Researcher: The target is a Fur family transcriptional regulator from Treponema pectinovorum.

Target sequence: MVRNTKQRDAVLEVMKDNYSHPTADEIYELVRQKHKNISRGTVYRNLNFLAALKLIQKIVVPHGADHYDSRLDEHFHFQCLSCGKMYDVPKDVHLEITEVTEEMEKQGFFVQDHNLLFTGFCRCCEEAQKNK

Starting minibinder sequence: SAEEPVSKEALRILLKVLNLGEGEMRAIYGVVKTFEGKSAKEVSKELIEELKKAGFDLEKGLELMEMAMDYAPRYPKSTVAFMKAFIKKLREVL

Predicted complex (target, then binder):
């Protein structure tokens, strides 16, 4: 039985080629433009389902709204503490999560998932501080 | 195929799709610790047996797996093979 596939596809369509790291509310507003009757709750439930399926990435932040990313490849994020902007860590920076996962599993753990967010101040905010 | 060993990533994805709570994750600990080298068919049988003992709603599990299969092209082929074997075994038990 096909249930809510149309609504899930609408969420995926909005996420396709969207590199702004939108929040759930931002995604809802974009989906509403084409699907006027969709509820906020429906969009949120589909985002959680898609993230659980590894079809999108949920970027968990300590406070405030979580962000979402359409990229399926392993990569990481940086959030500026001053302006709040979310950046991708460049792909050419080597960070090997597999080595950590393998070592923990050799020690008898099962690693189900991981979450890694860098925080600090972006170049623009650092430059503004220096000019004061 | 269903005869190939289950990868760690395929297992992680399947467990996430089932939306298991901590109690259910504990119930399947033995399968999780011993899955390496076992086929998708074997792991599916063992997972379903332990989930049933834990009181997991197997009909809901089947519904979740079938919804995930609507997006089969977005998964690695080995993950899709594991999901298919799991669905087949669920249908046999239900």
């Amino acid at each position: 039985m096909v249930r809510n596939t149309k609504q899930r596809d609408a969420v995926l369509e909005v996420m396709k080629d969207n590199y702004s790291h939108p929040t759930a509310d931002e995604i809802y507003e974009l989906v509403r433009q084409k699907h006027k009757n969709i509820s906020r709750g429906t969009v949120y439930r589909n985002l959680n389902f898609l993230a659980a399926l590894k079809l999108i990435q949920k970027i968990v932040v300590p406070h405030g709204a979580d962000h979402y990313d359409s990229r399926l490849d392993e990569h990481f994020h940086f959030q500026c503490l001053s302006c709040g902007k979310m950046y991708d860590v460049p792909k050419d920076v080597h960070l090997e999560i597999t080595e950590v996962t393998e070592e923990m599993e050799k020690q008898g753990f099962f690693v189900q998932d991981h979450n890694l967010l860098f925080t600090g101040f972006c170049r623009c905010c650092e430059e503004a501080q220096k000019n004061k | 195929s269903a005869e190939e060993p289950v990868s760690k990533e395929a297992l992680r994805i399947l467990l996430k799709v089932l939306n298991l709570g901590e109690g259910e994750m504990r119930a399947i600990y033995g399968v999780v610790k011993t899955f390496e080298g076992k086929s998708a068919k074997e792991v599916s049988k063992e997972l379903i047996e332990e989930l049933k003992k834990a009181g997991f709603d197997l009909e809901k599990g089947l519904e979740l797996m079938e919804m995930a299969m609507d997006y089969a092209p977005r998964y690695p082929k080995s993950t899709v093979a594991f999901m298919k074997a799991f669905i087949k075994k669920l249908r046999e038990v239900l």

Modeller: Every structure and binding effect discussed here is a computational prediction rather than a measurement.

Researcher: What does K33Q, in the binder's second helix, do?

Modeller: Predicted affinity is essentially unchanged. The lysine donates a hydrogen bond to the backbone of target G108, whereas the shorter, neutral glutamine finds no lasting partner. Binder Y75 also slips off target L53. Neither contact seems essential here, and the starting design remains the current lead.

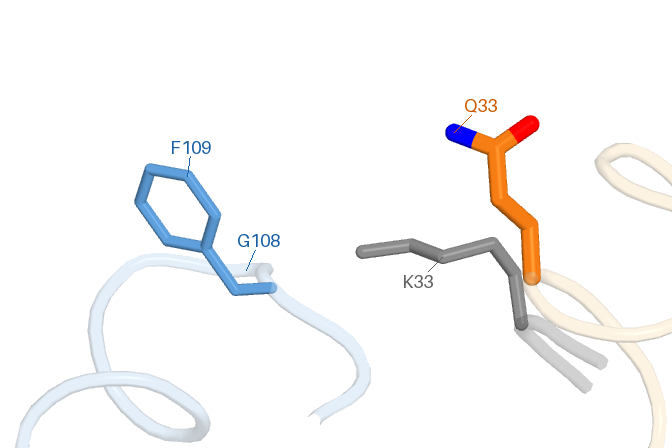
K33Q near target G108 and F109, with the old side chain in gray, the new one in orange and target residues in blue. The close-ups each come from a single predicted structure, whose polar contacts are dashed; the text follows the consensus of the predictions, so the two can differ.

Researcher: What about L15S in the first helix with L64N in the fourth?

Modeller: The predicted effect is neutral, so neither is kept. Binder L15 only grazes target F110 and Q112, and serine still grazes Q112. Asparagine at 64 gives up most of the leucine's contact with target F49, and binder Y71 loses its hydrogen bond to target D9. Binder L20 now meets F49, which may compensate.

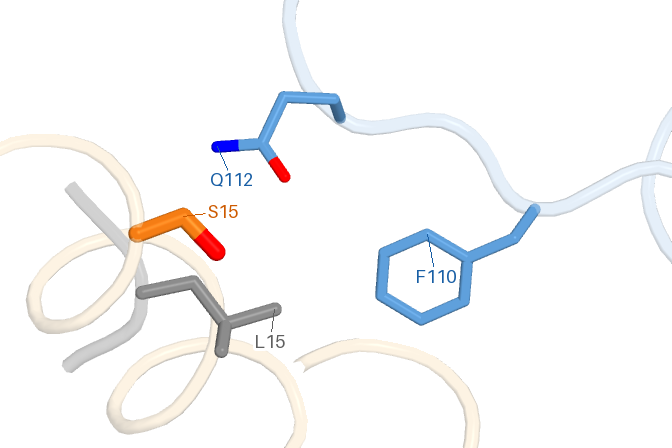
L15S beside target F110 and Q112.

Researcher: And K33R together with P73D?

Modeller: Again, predicted affinity holds level and the current lead stands. Arginine preserves the hydrogen bond to the backbone of target G108 and also rests against that residue. Binder position 73, in the fourth helix, has no stable contact with the target as proline or aspartate.

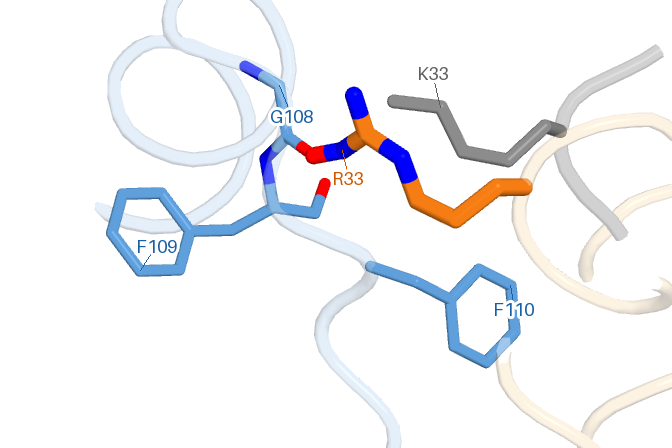
K33R with target G108, F109 and F110.

Researcher: How does M83F, in the binder's fifth helix, fare?

Modeller: Predicted affinity increases, and this variant becomes the current lead. Neither methionine nor phenylalanine engages the target, so any benefit is presumably indirect, perhaps from the rigid ring adjusting how the binder's helices sit. Elsewhere, binder V17 gains contact with target A52 and binder M67 with target M1, while binder K16 lies less snugly against target D113.

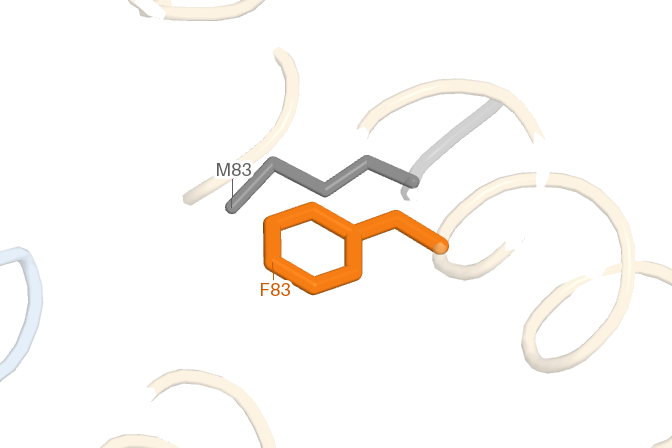
M83F, with no target residue close enough to be drawn.

Researcher: What happens with G30P in the second helix?

Modeller: The predicted effect is negative, and the glycine stays. Neither residue has a steady partner on the target, so contacts don't explain it. Proline lacks a backbone amide hydrogen and may distort the helix that presents binder V32 to target F110.

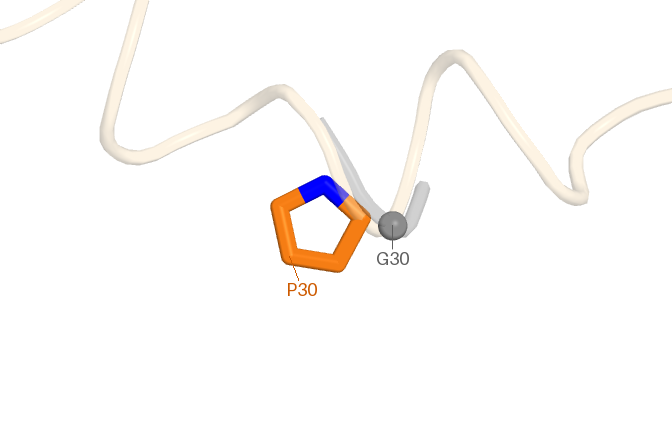
G30P, with no target residue within drawing range.

Researcher: Suppose I13F in the first helix is paired with V32T in the second.

Modeller: Predicted affinity decreases, so the pair is dropped. Phenylalanine lies against target L53 and K54, as isoleucine does. Threonine, similar to valine in shape but polar, only brushes target F110. Binder L11 and R12 lose F110 too, and R12 loses its hydrogen bond to the backbone of target V111. Looser cover over that aromatic ring is a plausible cause, though either mutation could be responsible.

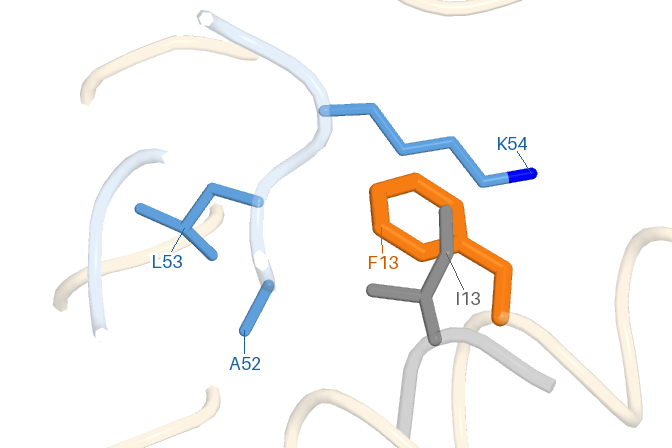
I13F next to target A52, L53 and K54.

Researcher: What does R74M do in the fourth helix?

Modeller: The predicted effect is strongly negative, and arginine is retained. Methionine still leans on target L55, so the local contact hardly accounts for it. Farther off, binder K16 shifts from target A52 to K54, binder V17 leaves A52, and the binder's loop residue F35 leaves target F110. Arginine's charged, hydrogen-bonding tip may help set the binder's overall position.

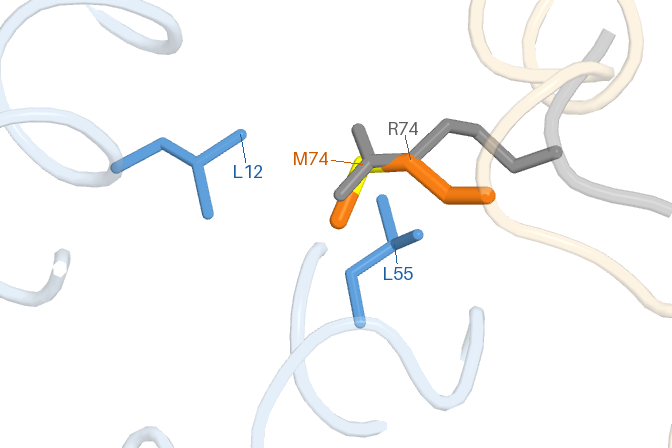
R74M with target L12 and L55.

Researcher: And Y71E, in that same helix?

Modeller: Predicted affinity falls sharply, so the current lead keeps its tyrosine. That residue hydrogen-bonds to target R8 and nestles against R8, L53 and L55. Glutamate forms a salt bridge with R8 and still touches both leucines, while binder V17 loses target A52. The salt bridge probably cannot repay replacing a broad ring with a charge among hydrophobic side chains.

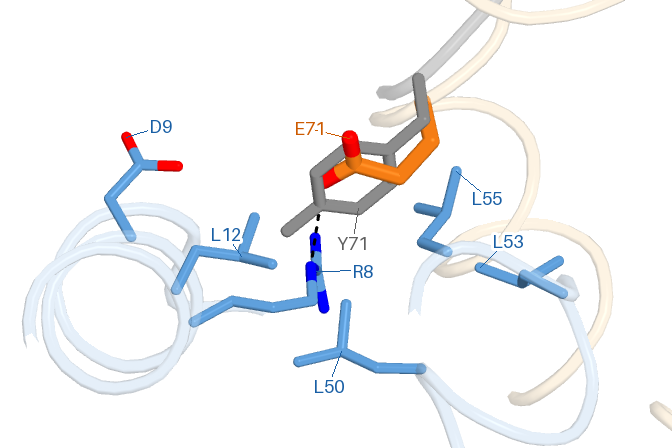
Y71E among target R8, D9, L12, L50, L53 and L55.

Researcher: What about its neighbour on the binder, with D70E?

Modeller: Here the predicted effect is negative, and the mutation is set aside. Glutamate keeps aspartate's salt bridge to target R8 and adds a hydrogen bond to target T5. However, binder V17 loses target A52, and binder K33 loses its bond to target G108. The longer side chain may nudge the binder, gaining locally at a cost elsewhere.

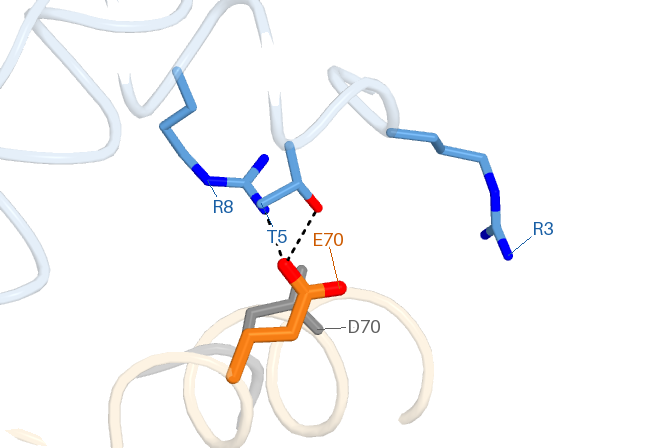
D70E facing target R3, T5 and R8.

Researcher: How does L11H in the first helix do alongside D70P?

Modeller: Predicted affinity decreases, and neither carries forward. Histidine gives up the leucine's contact with target F110, and proline forfeits the salt bridge to target R8 while possibly straining its helix. Binder R12 and F35 also come off F110, although binder L15 moves onto it. With separate patches disturbed together, the cost can't be assigned to one mutation.

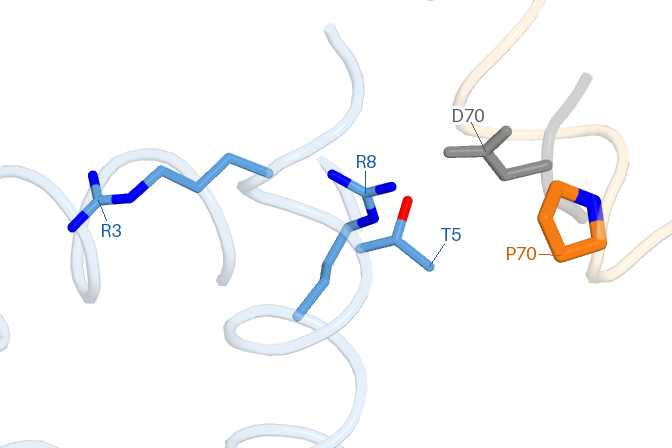
D70P near target R3, T5 and R8.

Researcher: What if K16F, in the first helix, is combined with D70Y?

Modeller: The predicted effect is negative by a large margin, leaving the current lead in place. Binder K16 touches target A52 and pairs with target D113, whereas phenylalanine just rests on target K54. Tyrosine at 70 contacts target T5 and hydrogen-bonds to D9, but lacks the salt bridge to R8. Binder Y71 also stops lying against R8. The aromatic contacts seem a poor exchange for the charge pairs, though the mutations' shares are unknown.

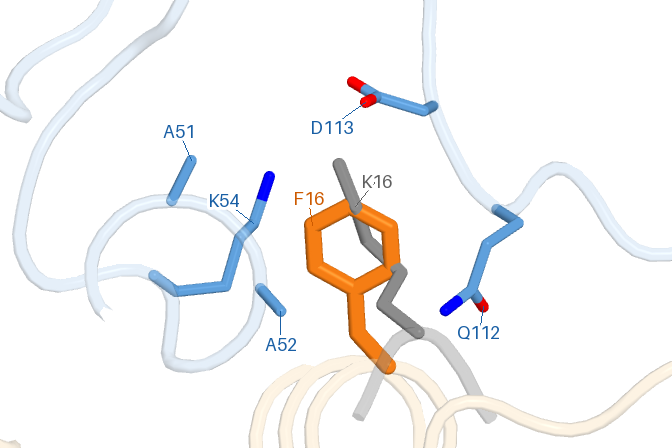
K16F with target A51, A52, K54, Q112 and D113.

Researcher: And G61S in the fourth helix?

Modeller: Predicted affinity barely moves, so glycine stays. Neither residue holds on to the target, and the small hydroxyl appears to be tolerated. Binder M67 loses target M1 at no evident cost.

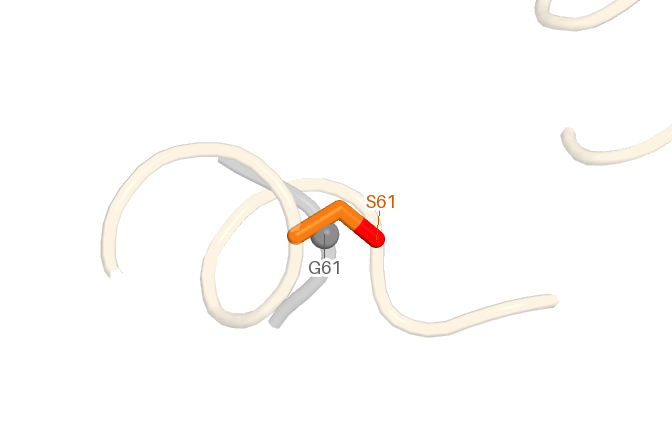
G61S, with no target residue near enough to show.

Researcher: What comes of V32A with Y75L, in the loop after the fourth helix?

Modeller: The predicted effect is positive, and both join M83F in the current lead. Alanine maintains valine's contact with target F110. Leucine loses tyrosine's hydrogen bond to the backbone of target L53 but stays against that residue. Binder A68 now reaches L53, and binder Y71 reaches target F49. Smaller side chains may let the surfaces settle closer, but neither mutation can be credited alone.

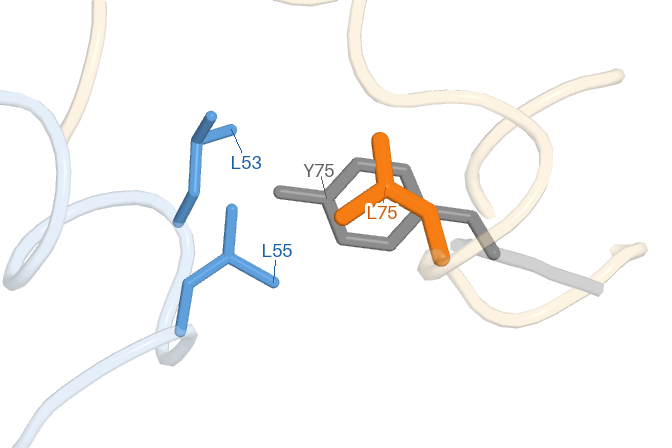
Y75L beside target L53 and L55.

Researcher: What does A68L, in the fourth helix, do on that background?

Modeller: Predicted affinity drops steeply, and the mutation is discarded. Alanine fits against target L53, while leucine loses that contact and merely skims target F49. Binder V17 leaves target A52, and the hydrogen bonds from binder D70 to target T5 and binder Y71 to target D9 disappear. The larger side chain probably has no room and displaces the binder.

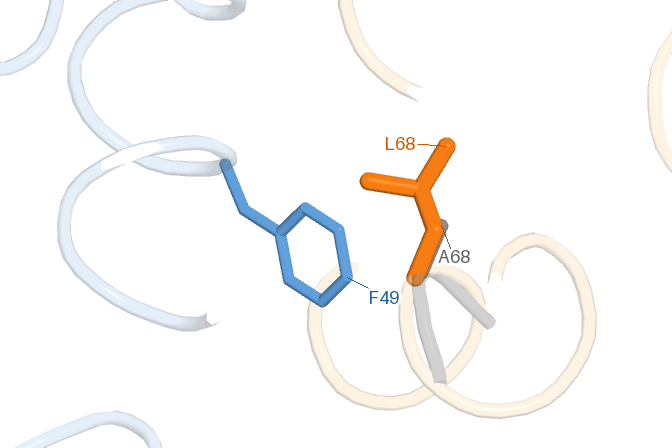
A68L near target F49, with the old binder laid onto the new pose.

Researcher: And M67V together with A68M?

Modeller: The predicted effect is strongly negative, so the current lead is unchanged. Valine at 67 keeps target F49 but trades target R8 for R3. Methionine at 68 does touch target L53, yet binder I13 and V17 both lose it, and V17 loses target A52. This fits the idea that bulk at 68 crowds out its neighbours, although M67V may contribute.

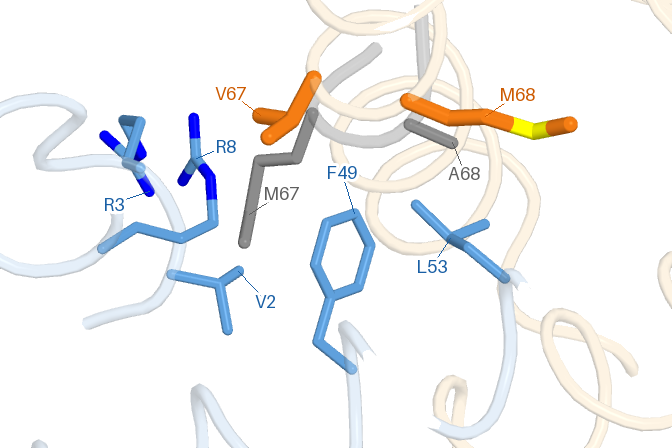
M67V and A68M with target V2, R3, R8, F49 and L53.

Researcher: How about A32I with D70Q?

Modeller: Predicted affinity stays about the same, and neither is adopted. Isoleucine contacts target F110 as alanine does. Glutamine hydrogen-bonds to target T5 and R8, replacing aspartate's salt bridge with a neutral link, while binder Y71 loses target F49. In this pairing, at least, position 70 seems to manage without a charge.

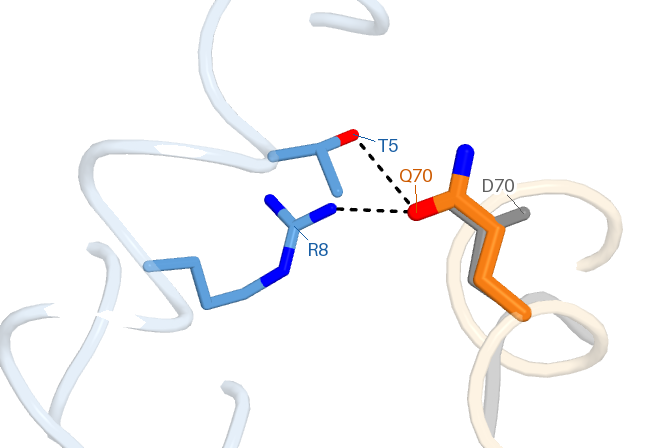
D70Q facing target T5 and R8.

Researcher: What happens with R74G?

Modeller: There is a large decrease in predicted affinity, so arginine remains. Glycine leaves only a faint contact with target L55 and may loosen the binder's helix. Since methionine keeps that contact and also fares badly, covering L55 appears insufficient. Arginine's charge or polar tip may matter, but the contacts don't show how.

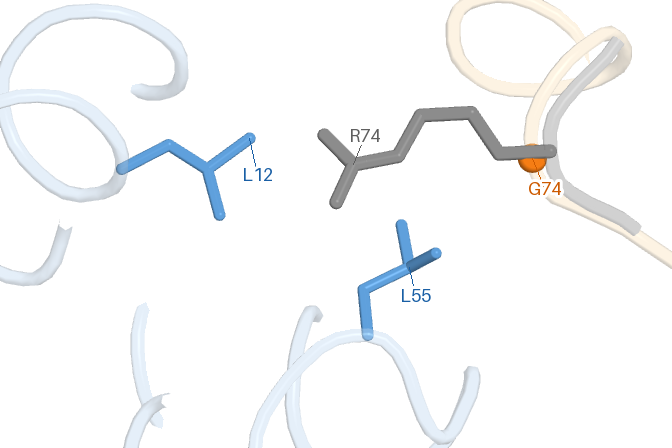
R74G with target L12 and L55.

Researcher: What about the loop mutation F35M combined with D70E?

Modeller: The predicted effect is negligible, and the current lead stands. Methionine loses phenylalanine's contact with target F110. Glutamate reproduces aspartate's links to target T5 and R8, and binder K16 draws closer to target D113. D70E alone is unfavorable on the earlier background, so its effect may depend on the surrounding residues.

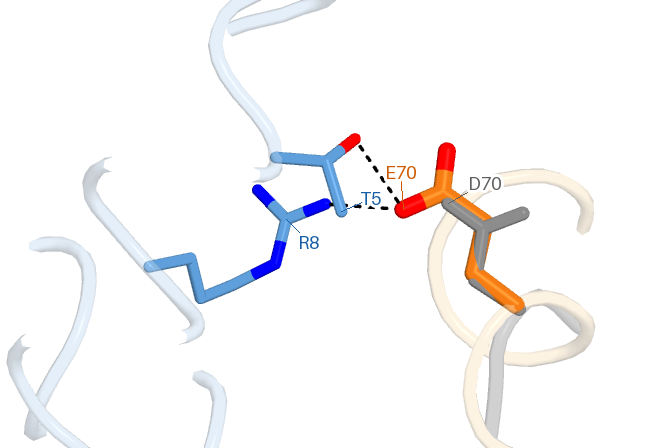
D70E beside target T5 and R8.

Researcher: And L15Q with D70H?

Modeller: Predicted affinity decreases, and neither is kept. Glutamine at 15 settles against target Q112, which leucine only grazes. Histidine at 70 touches target T5 but loses aspartate's hydrogen bond to it and the salt bridge to target R8. Those losses are the likelier cause, since position 15 tolerates a polar serine in another variant, but neither mutation is isolated.

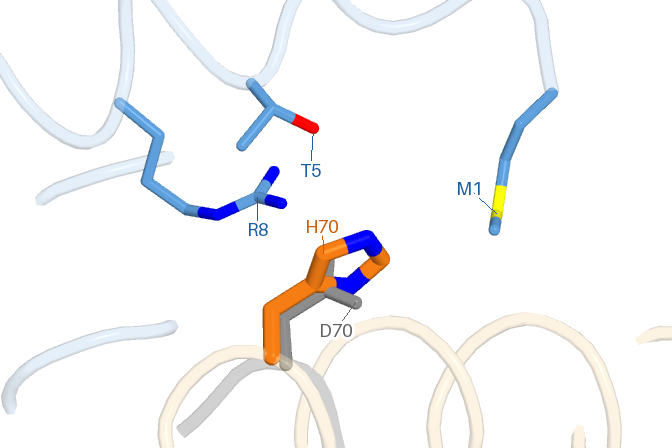
D70H near target M1, T5 and R8.

Researcher: Which design comes out best overall?

Modeller: The one carrying V32A, Y75L and M83F. Its predicted affinity is far higher than the starting design's, and its interface is modelled with confidence.

Final sequence: SAEEPVSKEALRILLKVLNLGEGEMRAIYGVAKTFEGKSAKEVSKELIEELKKAGFDLEKGLELMEMAMDYAPRLPKSTVAFFKAFIKKLREVL

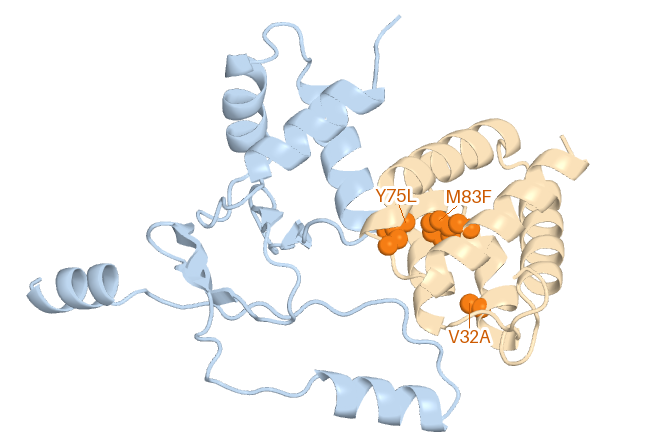
The whole final complex, with the target pale blue, the binder pale orange and side chains that differ from the start as orange spheres.

Researcher: So what does this target want from a binder?

Modeller: The predictions favor close hydrophobic cover of target F49, A52, L53 and L55, supplied by binder I13, V17, L20, L64, M67, A68, Y71 and L75. They particularly favor a small residue at 68, arginine at 74, and tyrosine at 71, whose ring lies among nonpolar residues while its hydroxyl can bond to target R8 and D9. Binder position 70 suits a side chain that bonds to target T5 and R8, with aspartate the most dependable.

At target F110, the predictions favor nonpolar neighbours at binder positions 11 and 32, with F35 apparently more dispensable. Complementary charges complete the modelled interface: binder K8 and R12 with target E105, binder E9 with target K54, and binder K16 with target D113. Away from the interface, phenylalanine is preferred to methionine at binder position 83.

The predictions argue against bulk at binder position 68, glutamate at 71, removing R74, placing proline within these helices, and trading the charge pairs at 16 and 70 for aromatic rings.